Scientist: Which surface does our nanobody cover on its target, a thioredoxin from Methanosarcinaceae?

The target sequence is: MNEDDFNESDVIEATDENWEELIENQEKPMVVMFYLPTCAHCKDIEPYFRQYATEFRDSCTFIRMNGLLSARTARRYAVRATPTFKFFCRGKPIKEEVGMVYPSILRKSIEDLVRHGNECVLHTTPMPDEVSPYE

The starting binder is: QWQLVESGGGLVQAGGSLRLSCTASGFTGIIEIMGWYRQTAGNEREWVALITRSMRTKYADSVKGRFTISRDNAKNTVYLQMNSLKPEDTAVYYCTAAEDIKSLGLGKFYWGQGTPVTVSS

In silico complex, binder last:
């Protein structure tokens, strides 16, 4: 049994192979932690990330991704440092926190995401394709 | 300014061997992980092999038993010995490095420019 064995805990281990399914079928706000096993700060924050995943299980989906093994997804979202927390609302990244993030700051960001989950679907900026689909 | 400098790519006949190397310089943190990715024509990059500073290794299933990764921590250099090469191994091979910057609390990862390998049948 490896140490990355995903149990009934509330953190999903995602990879390049299953990322599209997770993001396309998103029903709740998502928090994604990009990590490396050798990253000391990733190890320090991991217990809190798992604690928050349990606490907010009904209102937010918690995912972790290895930044080197899942390089396609990491590159897609411009992740070049660990830990990086990406916050997703209705399939779109709306916030990130990079590096040494205190547990209380991470918790507050999760609370804000959950509180405003539905509101973050509607952007205040018009989409660029309103100009012309033929240009 | 950081650098990842790859070398050792080229043209080789099937069944042959090549040895890639990559030297990391200009980094302020410890290079915890080094390794190799590759990109075949028309496909996404895929990891090939990774090695930690403590010499723990991981290989993609497609290269196990044929490729060997190693590193020289004093030189910040990683090597990929590629044996029993197949036409399917034809790709651009990219060096990667993961830097641990303790003073900033960050792990960072980087990619080289790539070195082409062509395996002719």
């Amino acid at each position: 049994m490896n140490e990355d064995d995903f149990n009934e805990s509330d953190v999903i281990e995602a990879t390049d192979e299953n990322w599209e399914e997770l993001i396309e079928n998103q029903e709740k706000p998502m928090v994604v932690m990009f990590y490396l096993p050798t990253c000391a700060h990733c190890k320090d924050i991991e217990p809190y990330f798992r604690q928050y995943a349990t606490e907010f299980r009904d209102s937010c989906t918690f995912i972790r991704m290895n930044g080197l093994l899942s390089a396609r997804t990491a590159r897609r979202y411009a992740v070049r440092a660990t830990p990086t927390f990406k916050f997703f609302c209705r399939g779109k990244p709306i916030k990130e926190e990079v590096g040494m993030v205190y547990p209380s700051i991470l918790r507050k960001s999760i609370e804000d995401l959950v509180r405003h989950g539905n509101e973050c679907v509607l952007h205040t900026t018009p989409m660029p394709d309103e100009v012309s689909p033929y240009e | 300014q950081w650098q990842l400098v790859e070398s050792g790519g080229g043209l080789v006949q099937a069944g042959g061997s090549l040895r890639l190397s990559c030297t990391a310089s200009g980094f302020t943190g410890i290079i915890e992980i080094m390794g190799w990715y590759r990109q075949t024509a028309g496909n996404e990059r895929e990891w090939v092999a990774l090695i930690t500073r403590s010499m723990r290794t991981k290989y993609a299933d497609s290269v196990k038993g044929r490729f060997t990764i190693s590193r020289d921590n004093a030189k910040n250099t990683v090597y990929l010995q590629m044996n029993s090469l197949k036409p399917e191994d034809t790709a651009v091979y990219y060096c990667t490095a993961a830097e641990d910057i303790k003073s900033l609390g960050l792990g960072k990862f980087y990619w080289g420019q790539g070195t082409p390998v062509t395996v002719s049948s």

Colleague: Mostly loops and the helices beside them. In the binder's CDR3, F109 nestles among target residues including L36, L68 and A81, while the backbones of binder G107 and F109 hydrogen-bond to target T82 and R80. The binder's framework and CDR2 cover target L69, A71, R72 and R75. Numbering runs sequentially along each chain, without an antibody scheme. All structures and binding effects here come from computation rather than measurement.

Scientist: Take each candidate against the parent sequence, meaning the best binder so far. How does A98->V look for binding?

Colleague: Very promising: predicted binding improves greatly. Alanine at this CDR3 position only grazes target L36 and L68, whereas valine rests against both, and binder L106 gains contact with target A81. The added methyl groups probably fill a hydrophobic gap. This becomes the parent sequence.

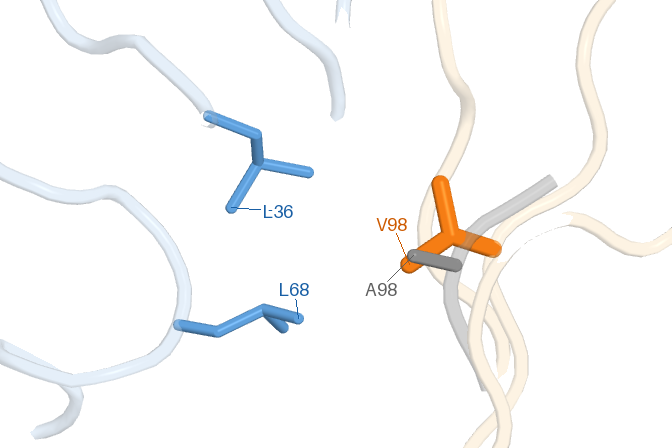
A98->V beside target L36 and L68, with the old side chain gray, the new one orange and target residues blue. Here and below, any dashes link polar atoms that lie close in one sampled model; a bond that most other predictions lack is treated as absent in the text.

Scientist: Tag the G107->L candidate as better, worse or a tie.

Colleague: Better, by prediction. This CDR3 residue keeps its backbone bond to target T82 and now lays a side chain against target C39. Binder D100 also gains a hydrogen bond to target H41. Those gains apparently outweigh the contacts lost by binder I33, V98 and F109 with target T38, L36 and V79, respectively. The swap carries forward.

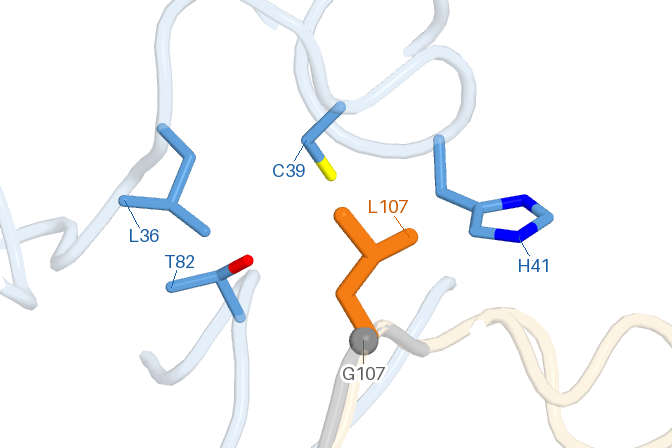
G107->L with target L36, C39, H41 and T82.

Scientist: Is L50->D an upgrade?

Colleague: No, a large predicted downgrade. In the parent sequence, this CDR2 leucine leans on target L68; aspartate finds no lasting partner. Other contacts rearrange, and although some are new, binder I33 and Y37 both lose their hold on target L68. A charge seems ill suited to this greasy patch, so leucine stays.

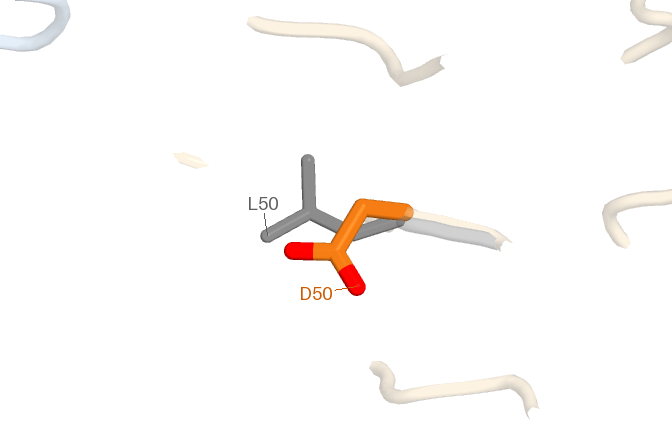
L50->D, with the old binder laid onto the new pose and no target residue near enough to draw.

Scientist: What is the expected outcome of G105->T relative to the parent sequence?

Colleague: Likely impaired. Threonine preserves this CDR3 glycine's backbone bond to target M100, adds another hydrogen bond there, and touches target H41 and M100. Those contacts don't explain the decline. The loop may accommodate threonine's shape poorly, and glycine stays.

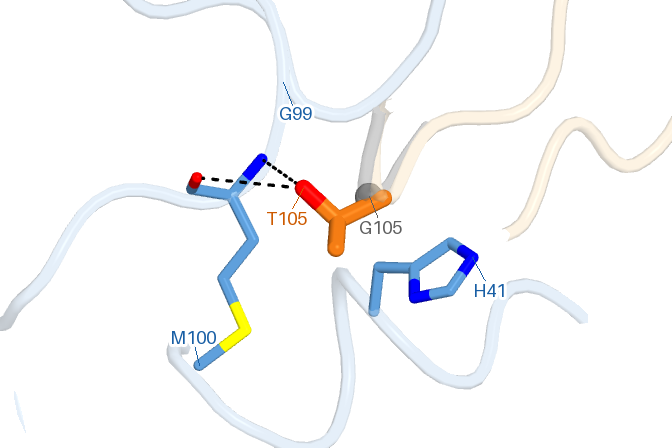
G105->T with target H41, G99 and M100.

Scientist: How does L107->I look for binding?

Colleague: Very poor; predicted binding deteriorates sharply. Leucine touches target C39 and bonds through its backbone to target T82, but the isoleucine candidate cannot be placed reliably. Isoleucine is the same size yet branches at the beta carbon, right beside the backbone, which may crowd that pairing.

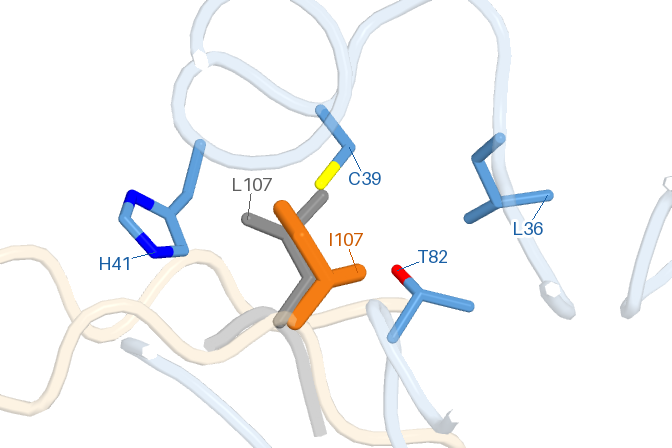
L107->I with target L36, C39, H41 and T82.

Scientist: Better, worse or a tie for K102->P together with L107->F?

Colleague: Better, as modelled. Phenylalanine keeps the bond to target T82 and extends leucine's contact with target C39 to T38 and H41. Binder position 102, also in CDR3, only brushes target H41 with either residue. The broad ring is a plausible cause, but neither swap is isolated here. Both enter the parent sequence.

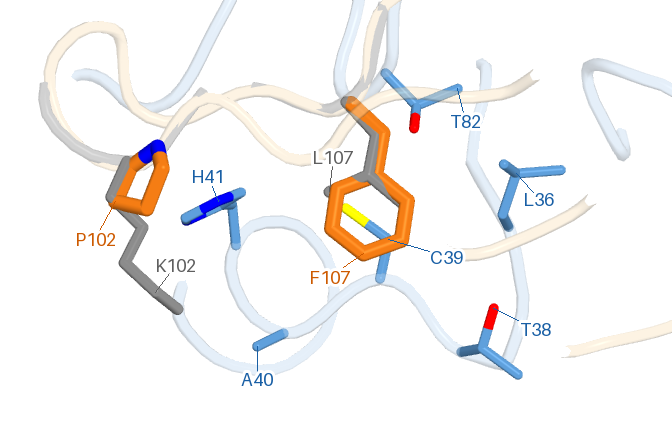
K102->P and L107->F with target T38, C39, H41 and T82.

Scientist: Is F107->V with F109->H an upgrade?

Colleague: No, a steep downgrade in the predictions. In the parent sequence, these rings cover the target from L36 and C39 across to L68 and R80. The candidate has no dependable docked arrangement, so its contacts are unknown. Shrinking one side chain and making the other polar may strip the hydrophobic core, though the blame cannot be divided.

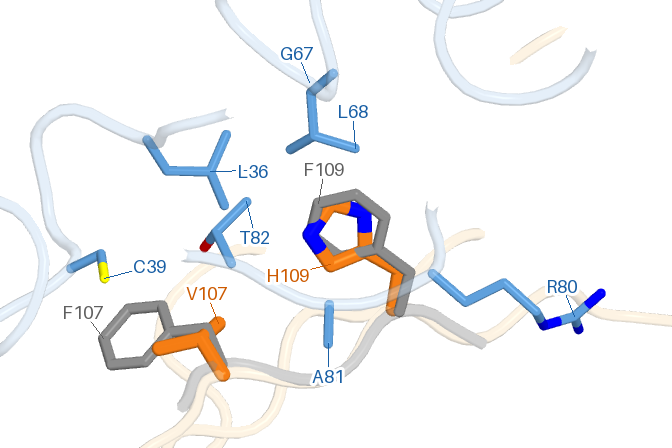
F107->V and F109->H with target L36, C39, L68, R80 and T82.

Scientist: Report the expected outcome of I33->R against the parent sequence.

Colleague: Likely severely impaired. This CDR1 isoleucine sits against target L68, and with arginine the binder's placement becomes uncertain. My inference is that a long, charged side chain fits badly beside that leucine, where it would have to give up water.

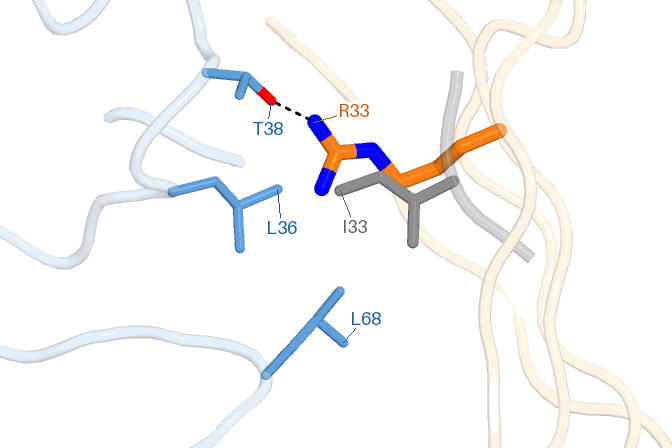
I33->R with target L36, T38 and L68.

Scientist: How do G105->Y and F107->T look together?

Colleague: Very poor; computed binding falls a long way. Tyrosine keeps the backbone bond to target M100 and adds contact with target H41 and M100. Threonine retains the bond to target T82 but loses the ring's contacts with target T38, C39 and H41. Binder D100 also lets go of target H41, and binder F109 of target A81. Another beta-branched residue at binder 107 is suspect, but tyrosine may contribute.

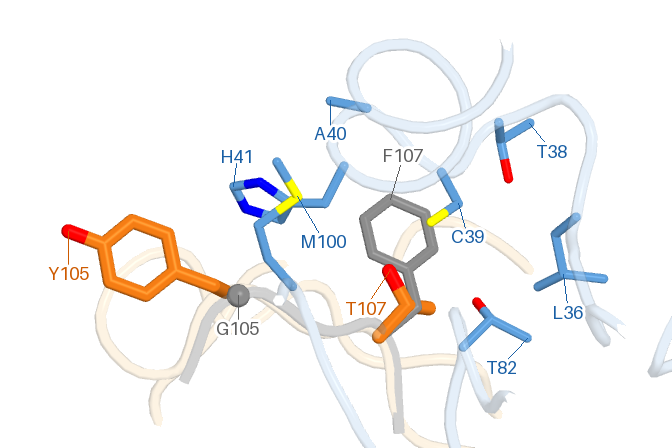
G105->Y and F107->T with target T38, C39, H41, T82 and M100.

Scientist: Which tag fits L106->G: better, worse or tie?

Colleague: Worse, by prediction. This CDR3 leucine lies against target A81 and G99, while glycine merely skims the surface. Binder L104 picks up target G99 and M100, but binder D100 and F107 lose target H41, and binder F109 loses target A81. The leucine probably both fills space and steadies its neighbours.

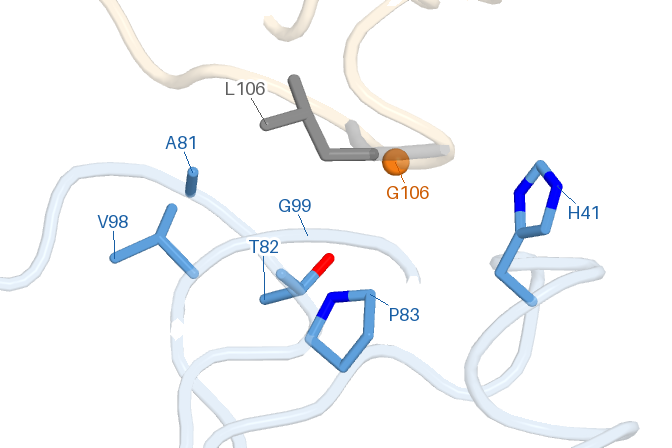
L106->G with target H41, A81, T82, P83 and G99.

Scientist: Is L50->Q an upgrade?

Colleague: No, a predicted downgrade. Glutamine makes only glancing contact with target L68 and L69, where leucine sits firmly against L68. The penalty is milder than with aspartate, suggesting that this spot prefers a hydrophobic residue and tolerates neutral polarity better than negative charge.

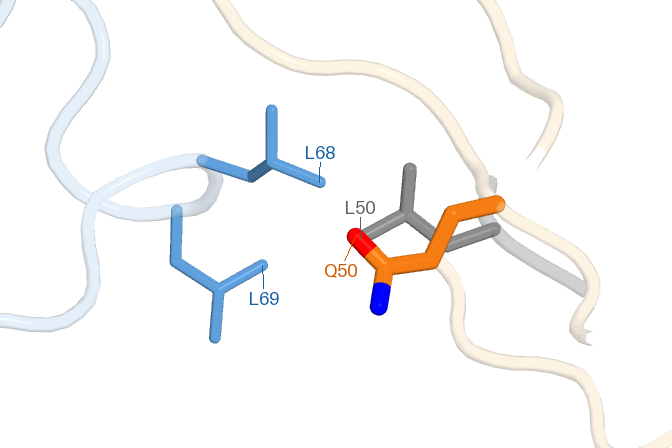
L50->Q with target L68 and L69.

Scientist: What should we expect from F107->V alone, relative to the parent sequence?

Colleague: Likely much impaired. Valine keeps target C39 and the backbone bond to target T82, but no longer reaches target T38 or H41, and binder D100 loses its hydrogen bond to H41. This swap is therefore damaging even without the histidine at binder 109. Reach alone cannot explain why isoleucine trails leucine, so beta branching remains the likely common thread.

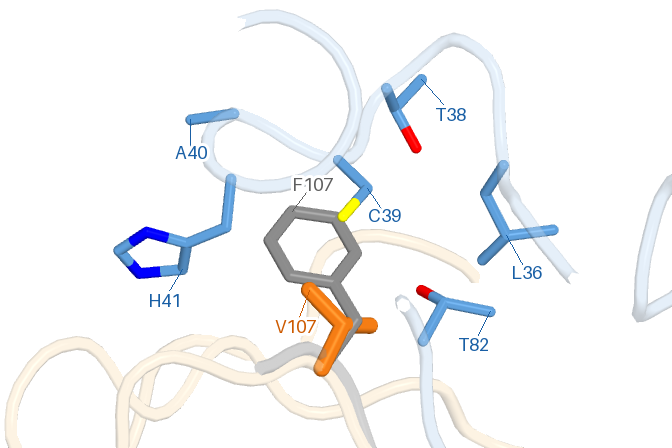
F107->V with target T38, C39, H41 and T82.

Scientist: How does L106->W look for binding?

Colleague: Very poor; modelled binding deteriorates badly. Leucine fits against target A81 and G99, whereas the tryptophan candidate yields no trustworthy structure of the complex. Alongside the glycine result, that suggests a space worth filling but too tight for a bulky indole.

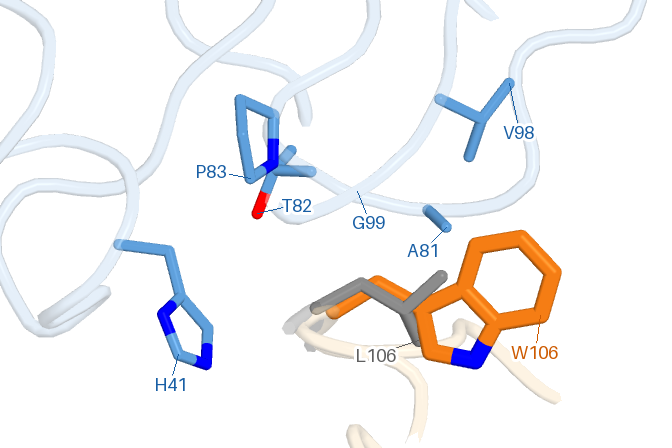
L106->W with target A81, T82, P83 and G99.

Scientist: Tag F109->L as better, worse or a tie.

Colleague: Worse, as computed. Leucine holds on to target L68, R80 and A81, including the backbone bond to R80, but gives up target L36, G67 and T82. A new hydrogen bond from binder W47 to the backbone of target L69 apparently doesn't compensate. The flat ring seems to span this hollow more fully.

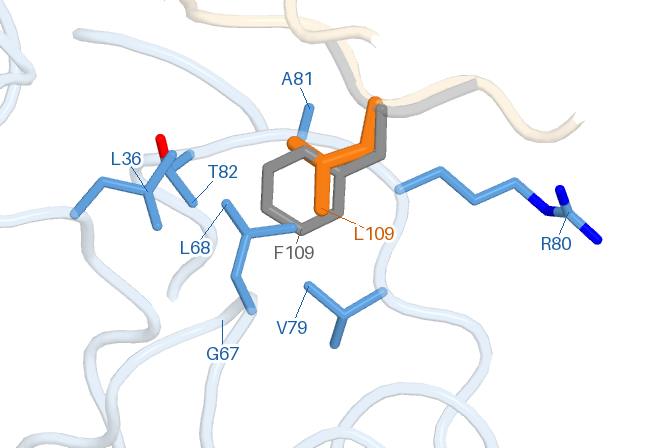
F109->L with target L36, G67, L68, R80, A81 and T82.

Scientist: Is G105->H an upgrade?

Colleague: No, more of a predicted sidegrade. Histidine maintains the backbone bond to target M100 and adds side-chain contact with it, for no clear benefit. Glycine is thus not essential, and threonine's trouble may lie in shape more than bulk. The parent sequence keeps glycine.

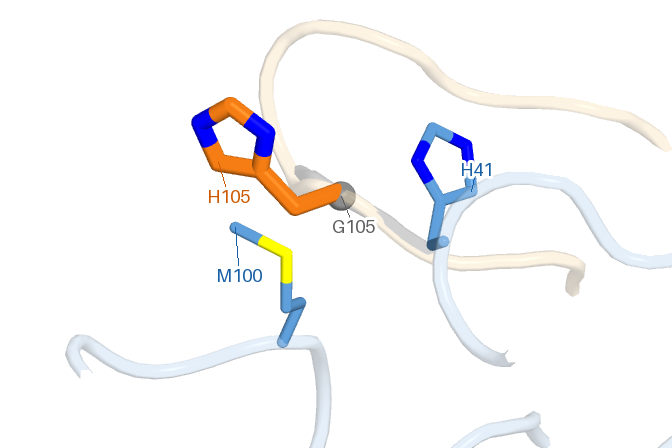
G105->H with target H41 and M100.

Scientist: Report the expected outcome of E32->D with F107->M.

Colleague: Likely comparable to the parent sequence. In CDR1, glutamate has no stable partner, while aspartate hydrogen-bonds to target T38. Methionine keeps target C39 and the bond to T82 but loses the ring's contacts with target T38 and H41. Binder W47 gains a bond to the backbone of target L69. The swaps may offset each other or both be neutral; neither carries forward.

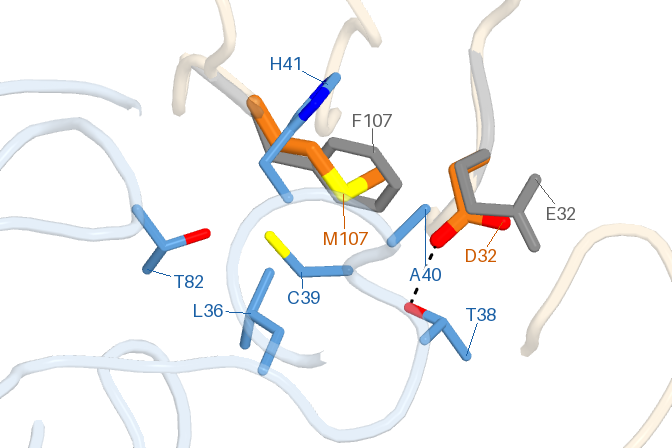
E32->D and F107->M with target T38, C39, H41 and T82.

Scientist: How does P102->N with L106->E look?

Colleague: Very poor; expected binding drops steeply. Asparagine loses proline's faint contact with target H41. Glutamate stays against target G99 and reaches M100, bonding to its backbone, but leaves target A81. Binder G105 loses its own bond to target M100, and binder D100 and F107 lose target H41. Charge in the leucine's place may distort the loop, though the swaps aren't separated.

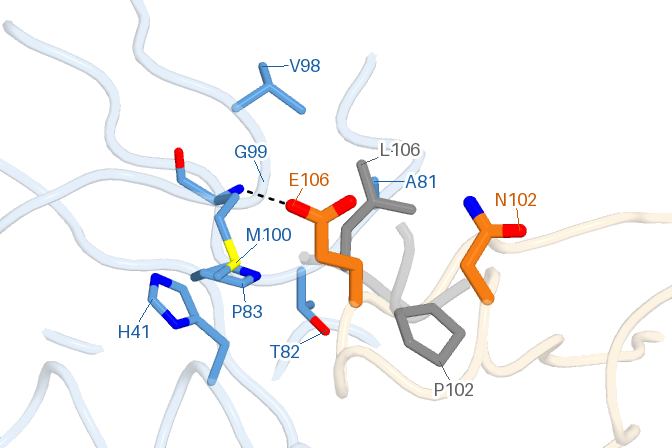
P102->N and L106->E with target H41, A81, G99 and M100.

Scientist: Better, worse or a tie for K108->D?

Colleague: Far worse, by prediction. Either residue at this CDR3 position only brushes target R80 and A81, and binder W47 even gains a bond to the backbone of target L69. The contacts don't account for the loss. Lysine stays.

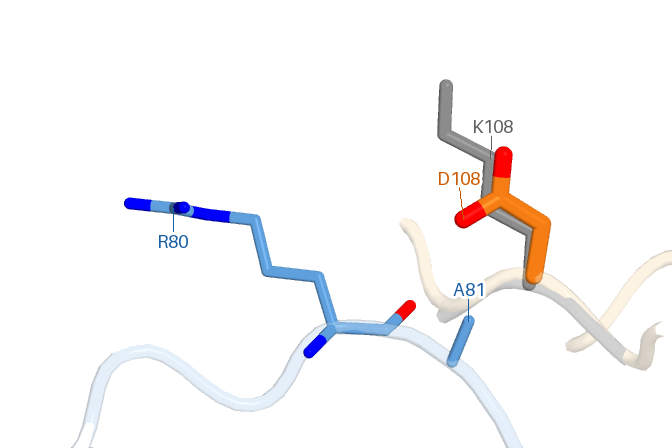
K108->D with target R80 and A81.

Scientist: Which candidate ranks highest overall?

Colleague: The one carrying A98->V, K102->P and G107->F relative to the start. It is predicted to bind far better than the starting binder, with a confidently modelled interface.

Its sequence is: QWQLVESGGGLVQAGGSLRLSCTASGFTGIIEIMGWYRQTAGNEREWVALITRSMRTKYADSVKGRFTISRDNAKNTVYLQMNSLKPEDTAVYYCTAVEDIPSLGLFKFYWGQGTPVTVSS

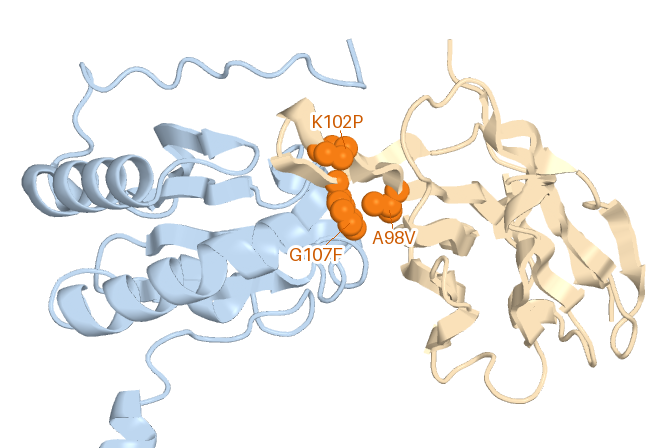
The whole final complex, with the target pale blue, the binder pale orange and side chains that differ from the start as orange spheres.

Scientist: So what does this target want from a binder?

Colleague: The predictions favor a CDR3 that pairs its backbone with the target's loops and surrounds those bonds with well-fitted hydrophobic side chains. Binder positions 105, 107 and 109 bond to target M100, T82 and R80, respectively. On the binder, the favored residues are phenylalanine at 109, a mid-sized leucine at 106, and a long or aromatic side chain at 107, with phenylalanine in the top candidate. Target L68 is best served by nonpolar partners such as binder I33, L50 and V98. Polar contacts complete the modelled interface: binder D100 with target H41, binder Y37 with the backbone of target L68, and a salt bridge from binder E44 to target R72.

In the binder, the predictions argue against beta branching at 107, threonine at 105, very small or very bulky residues at 106, polar residues at 50, arginine at 33 and aspartate at 108. Extra contacts alone are no guarantee of better predicted binding, so match each side chain's shape and polarity to its place.